# Mutating a minibinder against a nuclear transport factor 2 family protein

The target was a nuclear transport factor 2 family protein from Eubacteriales.

Target sequence: MEKKIEEIIREFFQAYERGDLVGMYACLTTDFQRRVPLNYFRINDRYKQEIGLLKSVGTISISSDYKTACADVEVTVNNKDTIMGLALEKDFGEWRILPESVFN

Starting binder: SKKIVPISSDLSEEELKNLARFAKRNMNNSLRKMSREERVDKLAKILKKMAPGEKGKIIIDEKKVTIIRGDKVITVDFD

Folding the sequences together gives this model.
């Protein structure tokens, strides 16, 4: 279960690194995808912000009902490192990232 | 400003500590270009999704998070 969470986080940041907005979008919650169409996601400056390059995936904490999780994620922007907290939920058997924990 | 988030009373002590750590990571991320007030608002929305319920609560302001579940109180200061 933690491996699947780490995989979706790495997939998201790999898509970000290559400028793949479709790949990033697919890693976000299904509730977000229903509310925000892909075409809007691709053009809105809100989703073009710099979020950092993935350095490591740290501690993953899964809720006791296995429906939500959070992860410590170390990222780098301009040679400055920080740890961000990502929130995830399990949607239809697949882990997805809450966009609120990534974008401003 | 201060936000109050109702949460489940069924969370273990470990889960409460994990939520407090998550809050600290979100507030302390110096690379996000958001005001402390905007961060509090967004964090409240995330926590409501992560631990929905009614009998416990999380209190968030710009300086700290306090988690209250029955007699248990956890406070974590932000940087």
């Amino acid at each position: 279960m933690e491996k699947k969470i780490e995989e979706i986080i790495r997939e998201f940041f790999q898509a970000y690194e290559r400028g793949d907005l479709v790949g990033m979008y697919a890693c976000l919650t299904t509730d977000f995808q229903r509310r925000v169409p892909l075409n809007y996601f691709r053009i809105n400056d809100r989703y073009k912000q710099e979020i950092g390059l993935l350095k490591s995936v740290g501690t993953i904490s899964i809720s006791s009902d296995y429906k939500t999780a959070c992860a410590d994620v170390e990222v780098t922007v301009n040679n400055k490192d920080t740890i961000m907290g990502l929130a995830l939920e399990k949607d239809f058997g697949e882990w997805r990232i809450l966009p609120e924990s990534v974008f401003n | 400003s201060k936000k109050i988030v109702p949460i489940s009373s069924d969370l273990s002590e470990e889960e409460l500590k994990n939520l407090a750590r998550f809050a600290k990571r979100n507030m302390n991320n110096s690379l996000r270009k958001m005001s402390r007030e905007e961060r509090v608002d967004k964090l409240a929305k995330i926590l409501k999704k992560m631990a929905p319920g009614e009998k416990g609560k999380i209190i968030i302001d710009e300086k700290k998070v306090t988690i209250i579940r029955g007699d248990k109180v956890i406070t974590v200061d932000f940087d």

All structures and binding changes described here were predicted by computation, and none was observed experimentally.

## The first helix and the following loop

The first candidate, p.Leu31Tyr, changed a binder loop residue that rested against the target's Val77 and Thr82. Its predicted affinity was on a par with that of the starting design, which remained the incumbent. Tyrosine kept both contacts, reached target Ile51 and hydrogen-bonded to its backbone, but these additions brought no evident benefit.

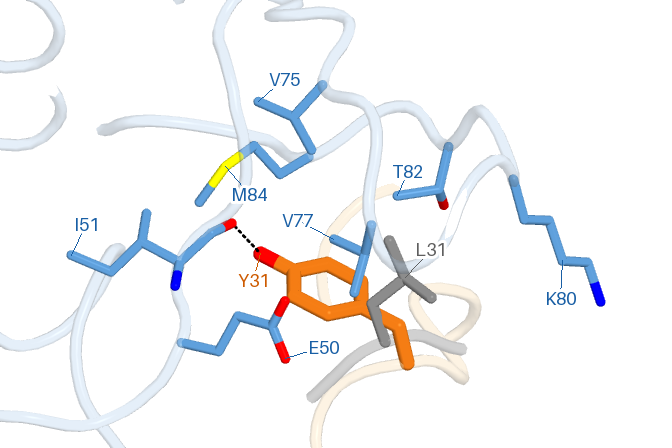
The p.Leu31Tyr site, with the old side chain gray, the new one orange, and target residues including Ile51, Val77 and Thr82 blue. Only one of the repeated predictions is pictured each time, with dashes for its possible hydrogen bonds; a bond that most other predictions lack is treated as absent in the text.

In the binder's first helix, p.Arg25Lys replaced an arginine that lay against target Asp72 and Ile83 and formed a salt bridge with the aspartate. The binder was predicted to bind far more loosely, and it could not be placed reliably on the target. Since lysine is also positive, charge alone was apparently insufficient here.

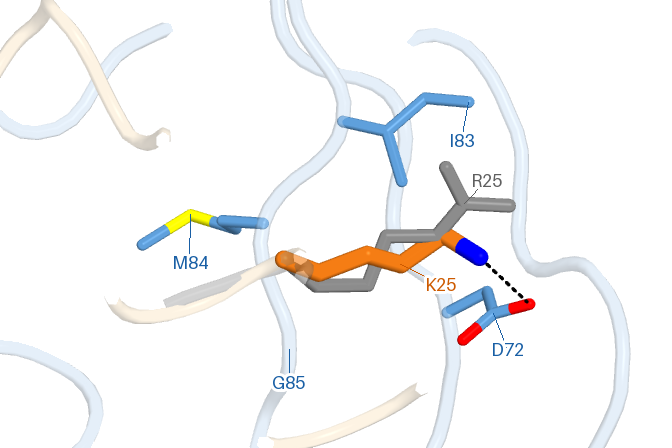
The p.Arg25Lys site beside target Asp72, Ile83, Met84 and Gly85.

## The second helix

The mutation p.Ile46Tyr enlarged a second-helix residue that sat against target Glu100 and Ser101. This variant was expected to bind far worse than the incumbent. No dependable complex emerged, but a plausible reading is that the ring was too large for the space isoleucine filled.

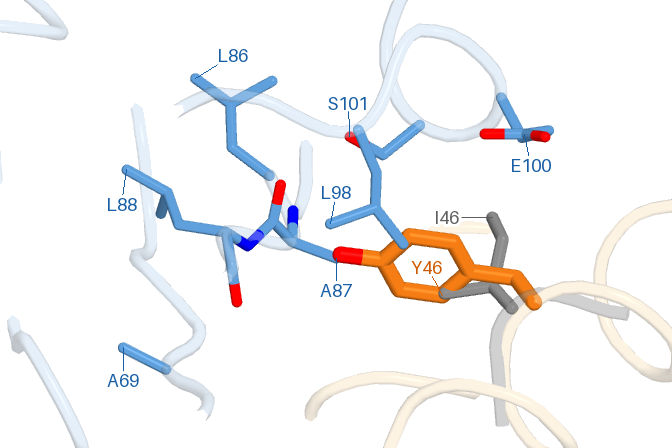
The p.Ile46Tyr variant laid onto the earlier design's pose, near target Ala87, Leu98, Glu100 and Ser101.

With p.Ile46Asn, the same isoleucine gave way to a polar residue closer to its size. The modelled grip was far looser than the incumbent's, again without a trustworthy pose. Bulk could not explain both results, which suggested that the site needed nonpolar character as well as a suitable shape.

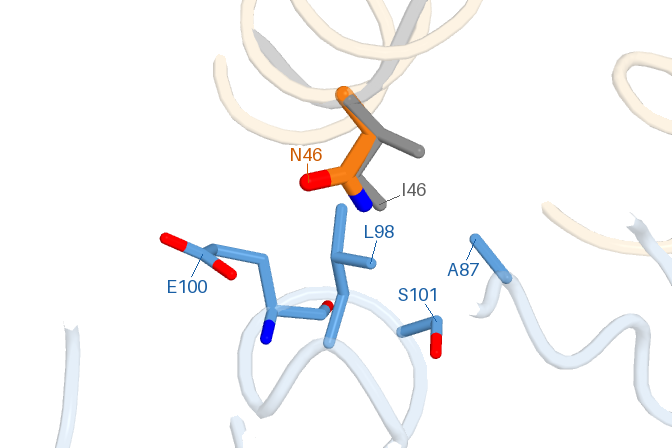
The p.Ile46Asn site with target Ala87, Leu98, Glu100 and Ser101.

## Across the helices and loops

In the first helix, p.Glu15Ser shortened a glutamate that touched target Ser64 and hydrogen-bonded to its side chain and backbone. The mutation had essentially no predicted effect and was not kept. Serine only grazed target Ile62, so the lost hydrogen bonds had probably been worth little, as is common where water competes for them.

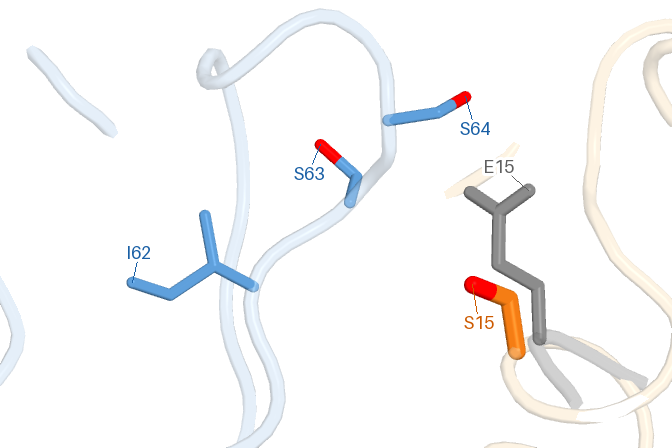
The p.Glu15Ser site beside target Ile62, Ser63 and Ser64.

Next, p.Lys55Gly removed a binder loop side chain that had no persistent contact with the target. Computed affinity moved upward, and this candidate became the incumbent. Glycine made no lasting contact either, so the interface did not explain the gain; its backbone freedom may have suited the loop.

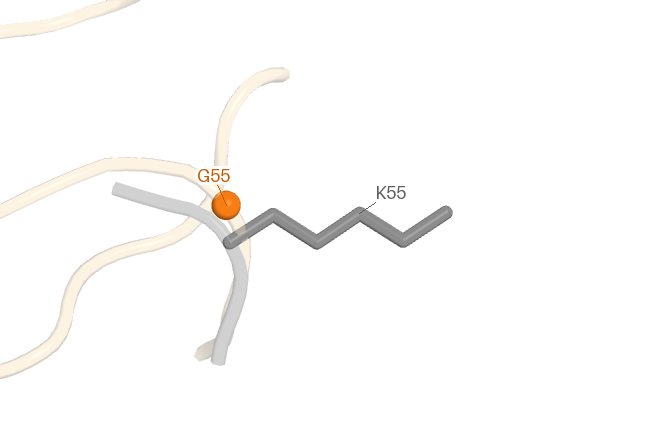
The p.Lys55Gly site, with no target residue near enough to be drawn.

On that background, p.Lys42Leu replaced a second-helix lysine that lay along target Glu100 and Asn104 and hydrogen-bonded to the backbone of Phe103 and Asn104. The candidate showed a large predicted loss in affinity. Leucine retained only the Glu100 contact. Its side chain cannot donate hydrogen bonds, which probably cost the binder an anchor on the target's C-terminal end.

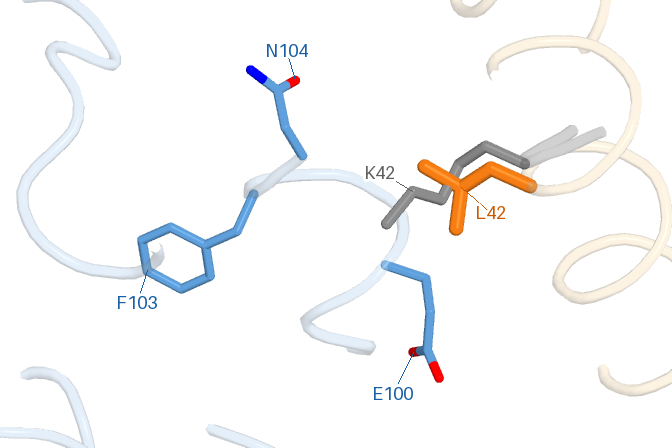
The p.Lys42Leu site with target Glu100, Phe103 and Asn104.

One candidate paired p.Leu31Gln with p.Met50Leu. The loop leucine had touched target Val77 and Thr82, while the second-helix methionine touched target Cys70 and Ala87 and hydrogen-bonded through its own backbone to Thr68. The binder was predicted to bind tighter, and both mutations were carried forward.

Binder Gln31 kept the same neighbours. Binder Leu50 kept the backbone bond and the Ala87 contact but leaned on target Thr68 in place of Cys70, while binder Arg25 lost its packing against target Asp72. Either a more polar loop or a better-seated helix could have helped, as neither mutation was tested alone.

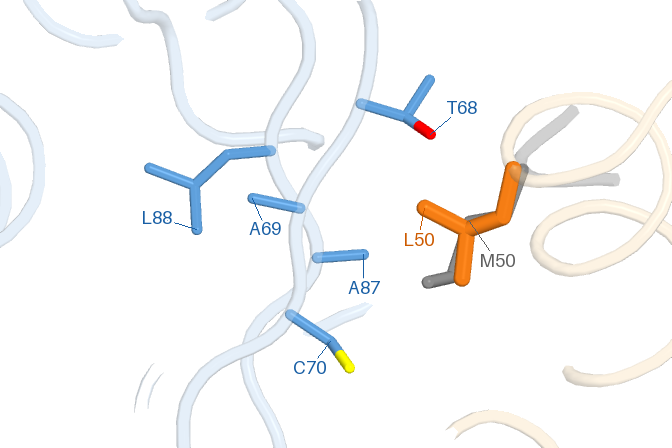
The p.Met50Leu site with target Thr68, Cys70 and Ala87.

The mutation p.Ile46Arg put a positive charge where the binder's isoleucine met target Glu100 and Ser101. In the prediction, this variant bound far worse and had no well-defined position on the target. The nearby glutamate evidently offered too little compensation, consistent with a need for a compact hydrophobic side chain.

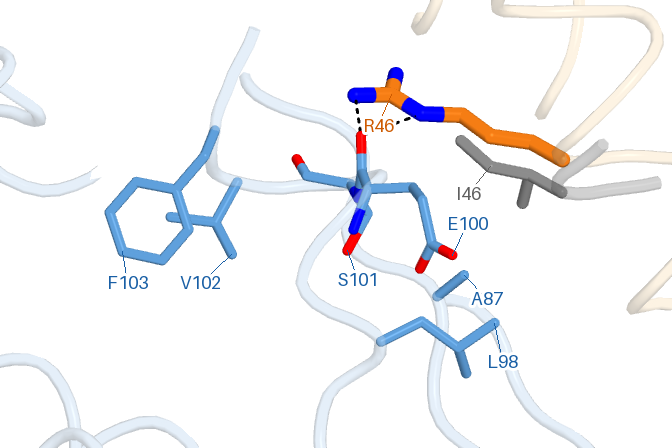
The p.Ile46Arg site with target Leu98, Glu100, Ser101 and Phe103.

## Helix contacts around target Ser61 and Glu100

With p.Glu15Phe, an aromatic ring replaced the binder glutamate that hydrogen-bonded to target Ser64. The modelled grip was tighter than before, making this the new incumbent. The ring lay across target Ser61, Ile62 and Ser63, and covering that stretch probably returned more than the polar contacts had. Elsewhere, binder Gln31 lost touch with target Thr82, and binder Lys42 came near the like-charged target Arg46.

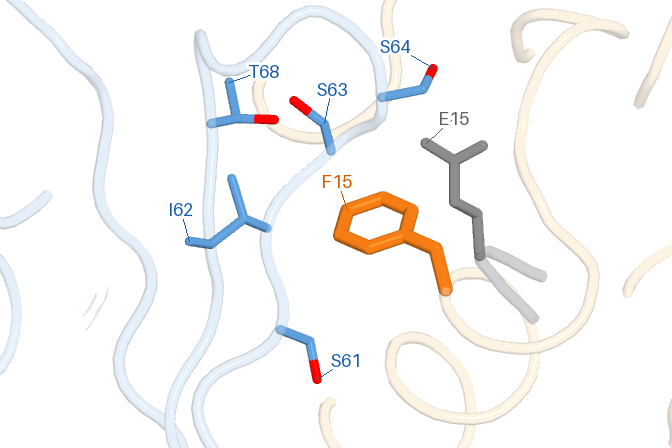
The p.Glu15Phe site beside target Ser61, Ile62, Ser63 and Ser64.

Two second-helix mutations came together in p.Lys42Ile and p.Leu50Ala. The lysine, close to target Arg46, had touched Glu100 and bonded to the backbone of Phe103 and Asn104; the leucine had touched target Ala87 and bonded through its backbone to Thr68. The pair was computed to be strongly unfavorable, and no reliable pose was found. Losing the lysine's hydrogen bonds may have been enough, given the earlier leucine result at position 42, so alanine's share remained unknown.

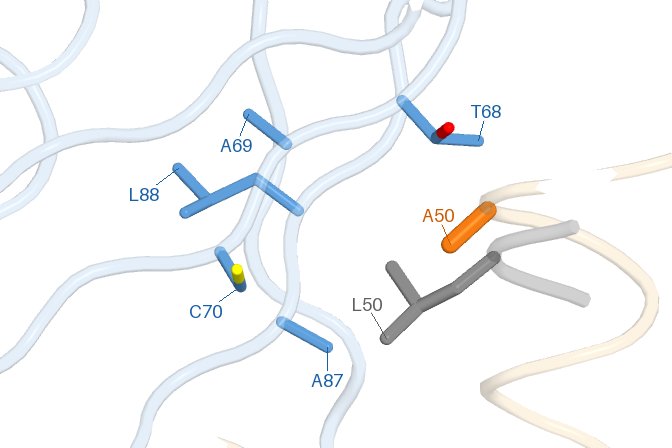
The p.Leu50Ala site with target Thr68, Cys70 and Ala87.

The next candidate combined p.Phe15Leu and p.Arg21Leu in the first helix, replacing the ring over target Ser61 to Ser63 and an arginine salt-bridged to target Asp72. Predicted affinity moved sharply downward. Binder Leu15 merely brushed the ring's former partners, and Leu21 made no sustained contact, while binder Lys49 was no longer close to target Arg35. Reduced packing and the missing salt bridge were both plausible causes and could not be separated.

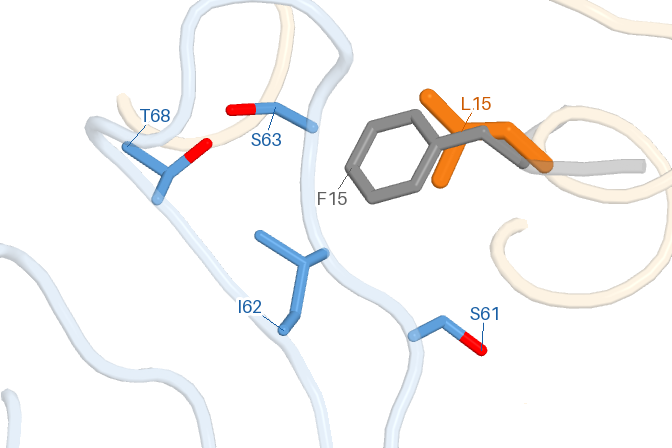
The p.Phe15Leu site with target Ser61, Ile62 and Ser63.

On its own, p.Phe15Gln exchanged that same ring for a flexible amide. The binder showed a large loss in computed affinity relative to the incumbent. Glutamine hydrogen-bonded to target Ser64, and binder Arg21 gained a bond to target Ser61, but these apparently could not replace the broad aromatic contact.

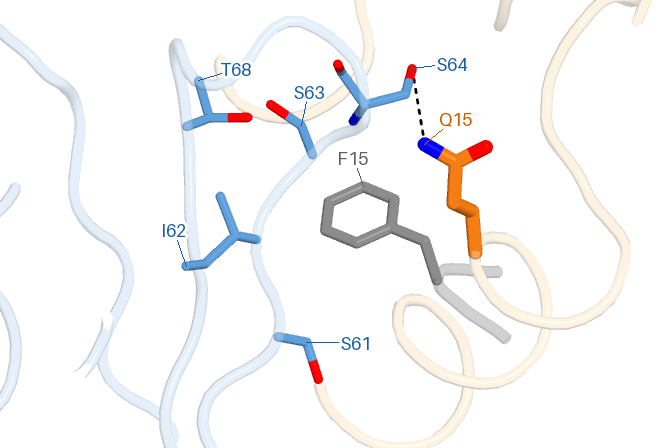
The p.Phe15Gln site with target Ser61 through Ser64 and Thr68.

The pair p.Asn18Gln and p.Lys49Tyr altered both helices. In the first, the asparagine had touched and hydrogen-bonded to target Ser61. In the second, the lysine had rested on target Leu98 and formed a salt bridge with Glu100, near the like-charged Arg35. The binder was expected to bind more loosely, and the incumbent stood. Both new residues kept the packing but lost the polar interaction, and either loss might have accounted for the decline.

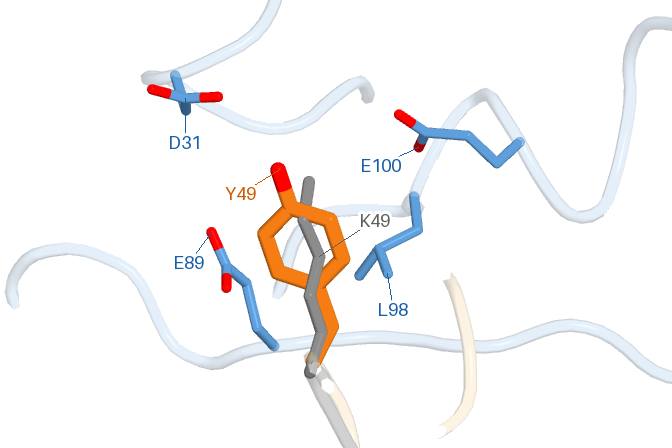
The p.Lys49Tyr site with target Asp31, Glu89, Leu98 and Glu100.

## The strands around target Asp72

The mutation p.Arg25Ile replaced the first-helix arginine, which by then touched target Ile83 and Gly85 while still pairing with Asp72. The variant was predicted to bind better and became the incumbent. Isoleucine gave up the salt bridge and settled against target Ile83 and Met84. Together with the lysine result, although that came from an earlier background, this suggested that fit against the strand mattered more than charge.

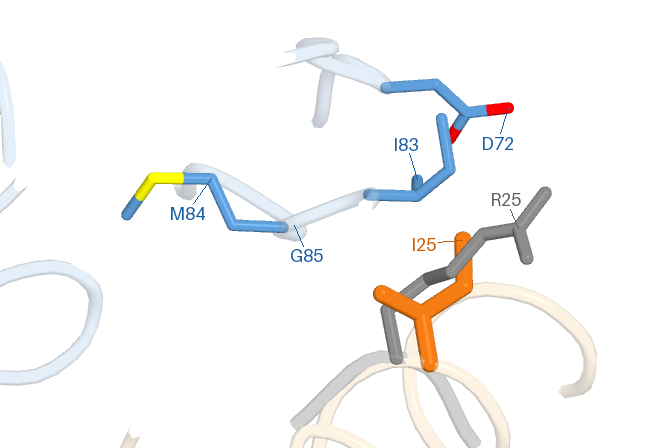
The p.Arg25Ile site beside target Asp72, Ile83, Met84 and Gly85.

A helical turn away, p.Arg21Lys changed the binder's remaining salt-bridge partner for target Asp72. The predicted grip was neither appreciably tighter nor looser, so arginine stayed. Lysine preserved the bridge, and binder Ile25 gained a contact with the aspartate. At position 21, either positive side chain seemed to serve.

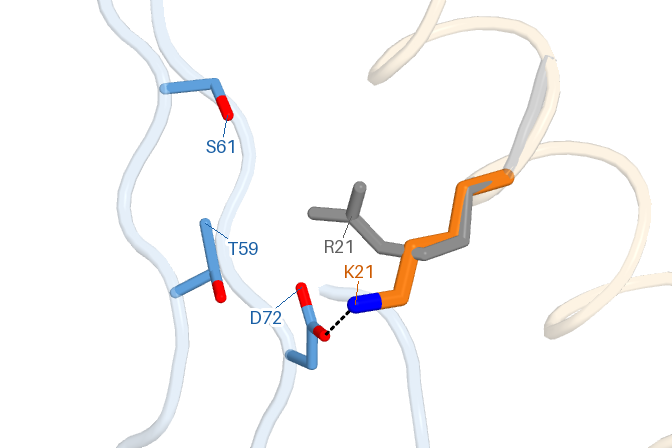
The p.Arg21Lys site with target Thr59, Ser61 and Asp72.

## The whole interface

The best design carried p.Glu15Phe, p.Arg25Ile, p.Leu31Gln, p.Met50Leu and p.Lys55Gly. It was predicted to bind far better than the starting design, with a confidently modelled interface.

Final binder: SKKIVPISSDLSEEFLKNLARFAKINMNNSQRKMSREERVDKLAKILKKLAPGEGGKIIIDEKKVTIIRGDKVITVDFD

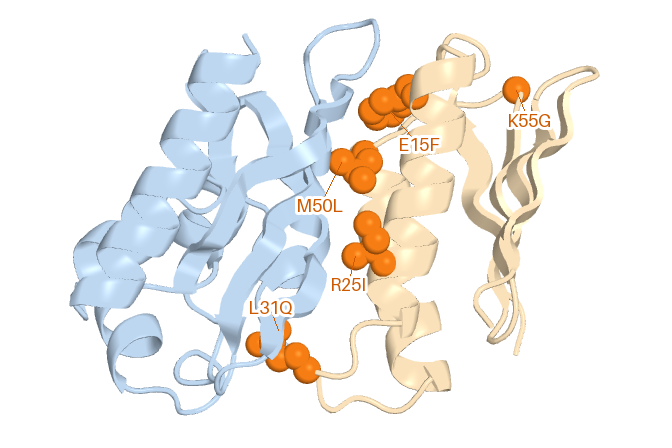
The final complex, with the target pale blue, the binder pale orange, and side chains that differ from the start as orange spheres.

Along the binder's first helix, the predictions favored nonpolar packing: an aromatic ring at position 15 over target Ser61 to Ser63, and isoleucine at 25 against target Ile83 and Met84. Binder Phe22, never varied, covered target Cys70 and Gly85 to Ala87. A positive residue at 21 facing target Asp72 and asparagine at 18 facing target Ser61 looked worth keeping, although those interactions were removed only in double mutants.

Along the second helix, the predictions favored lysine at 42 to hydrogen-bond to the target's C-terminal backbone, and isoleucine at 46 against target Glu100 and Ser101. Support for binder Lys49 and Leu50, and for Gln31 in the loop, came only from paired mutations. The binder's untested Arg32 and Met34 also held the target's C-terminal end, while glycine was favored at 55, outside the contact surface.

The predictions argued against tyrosine, asparagine or arginine at binder position 46, an aliphatic replacement at 42, lysine at 25, and trading the ring at 15 for an amide. Overall, they favored well-fitted hydrophobic side chains alongside a few specific polar anchors, and an extra hydrogen bond or a conserved charge was no assurance of a better design.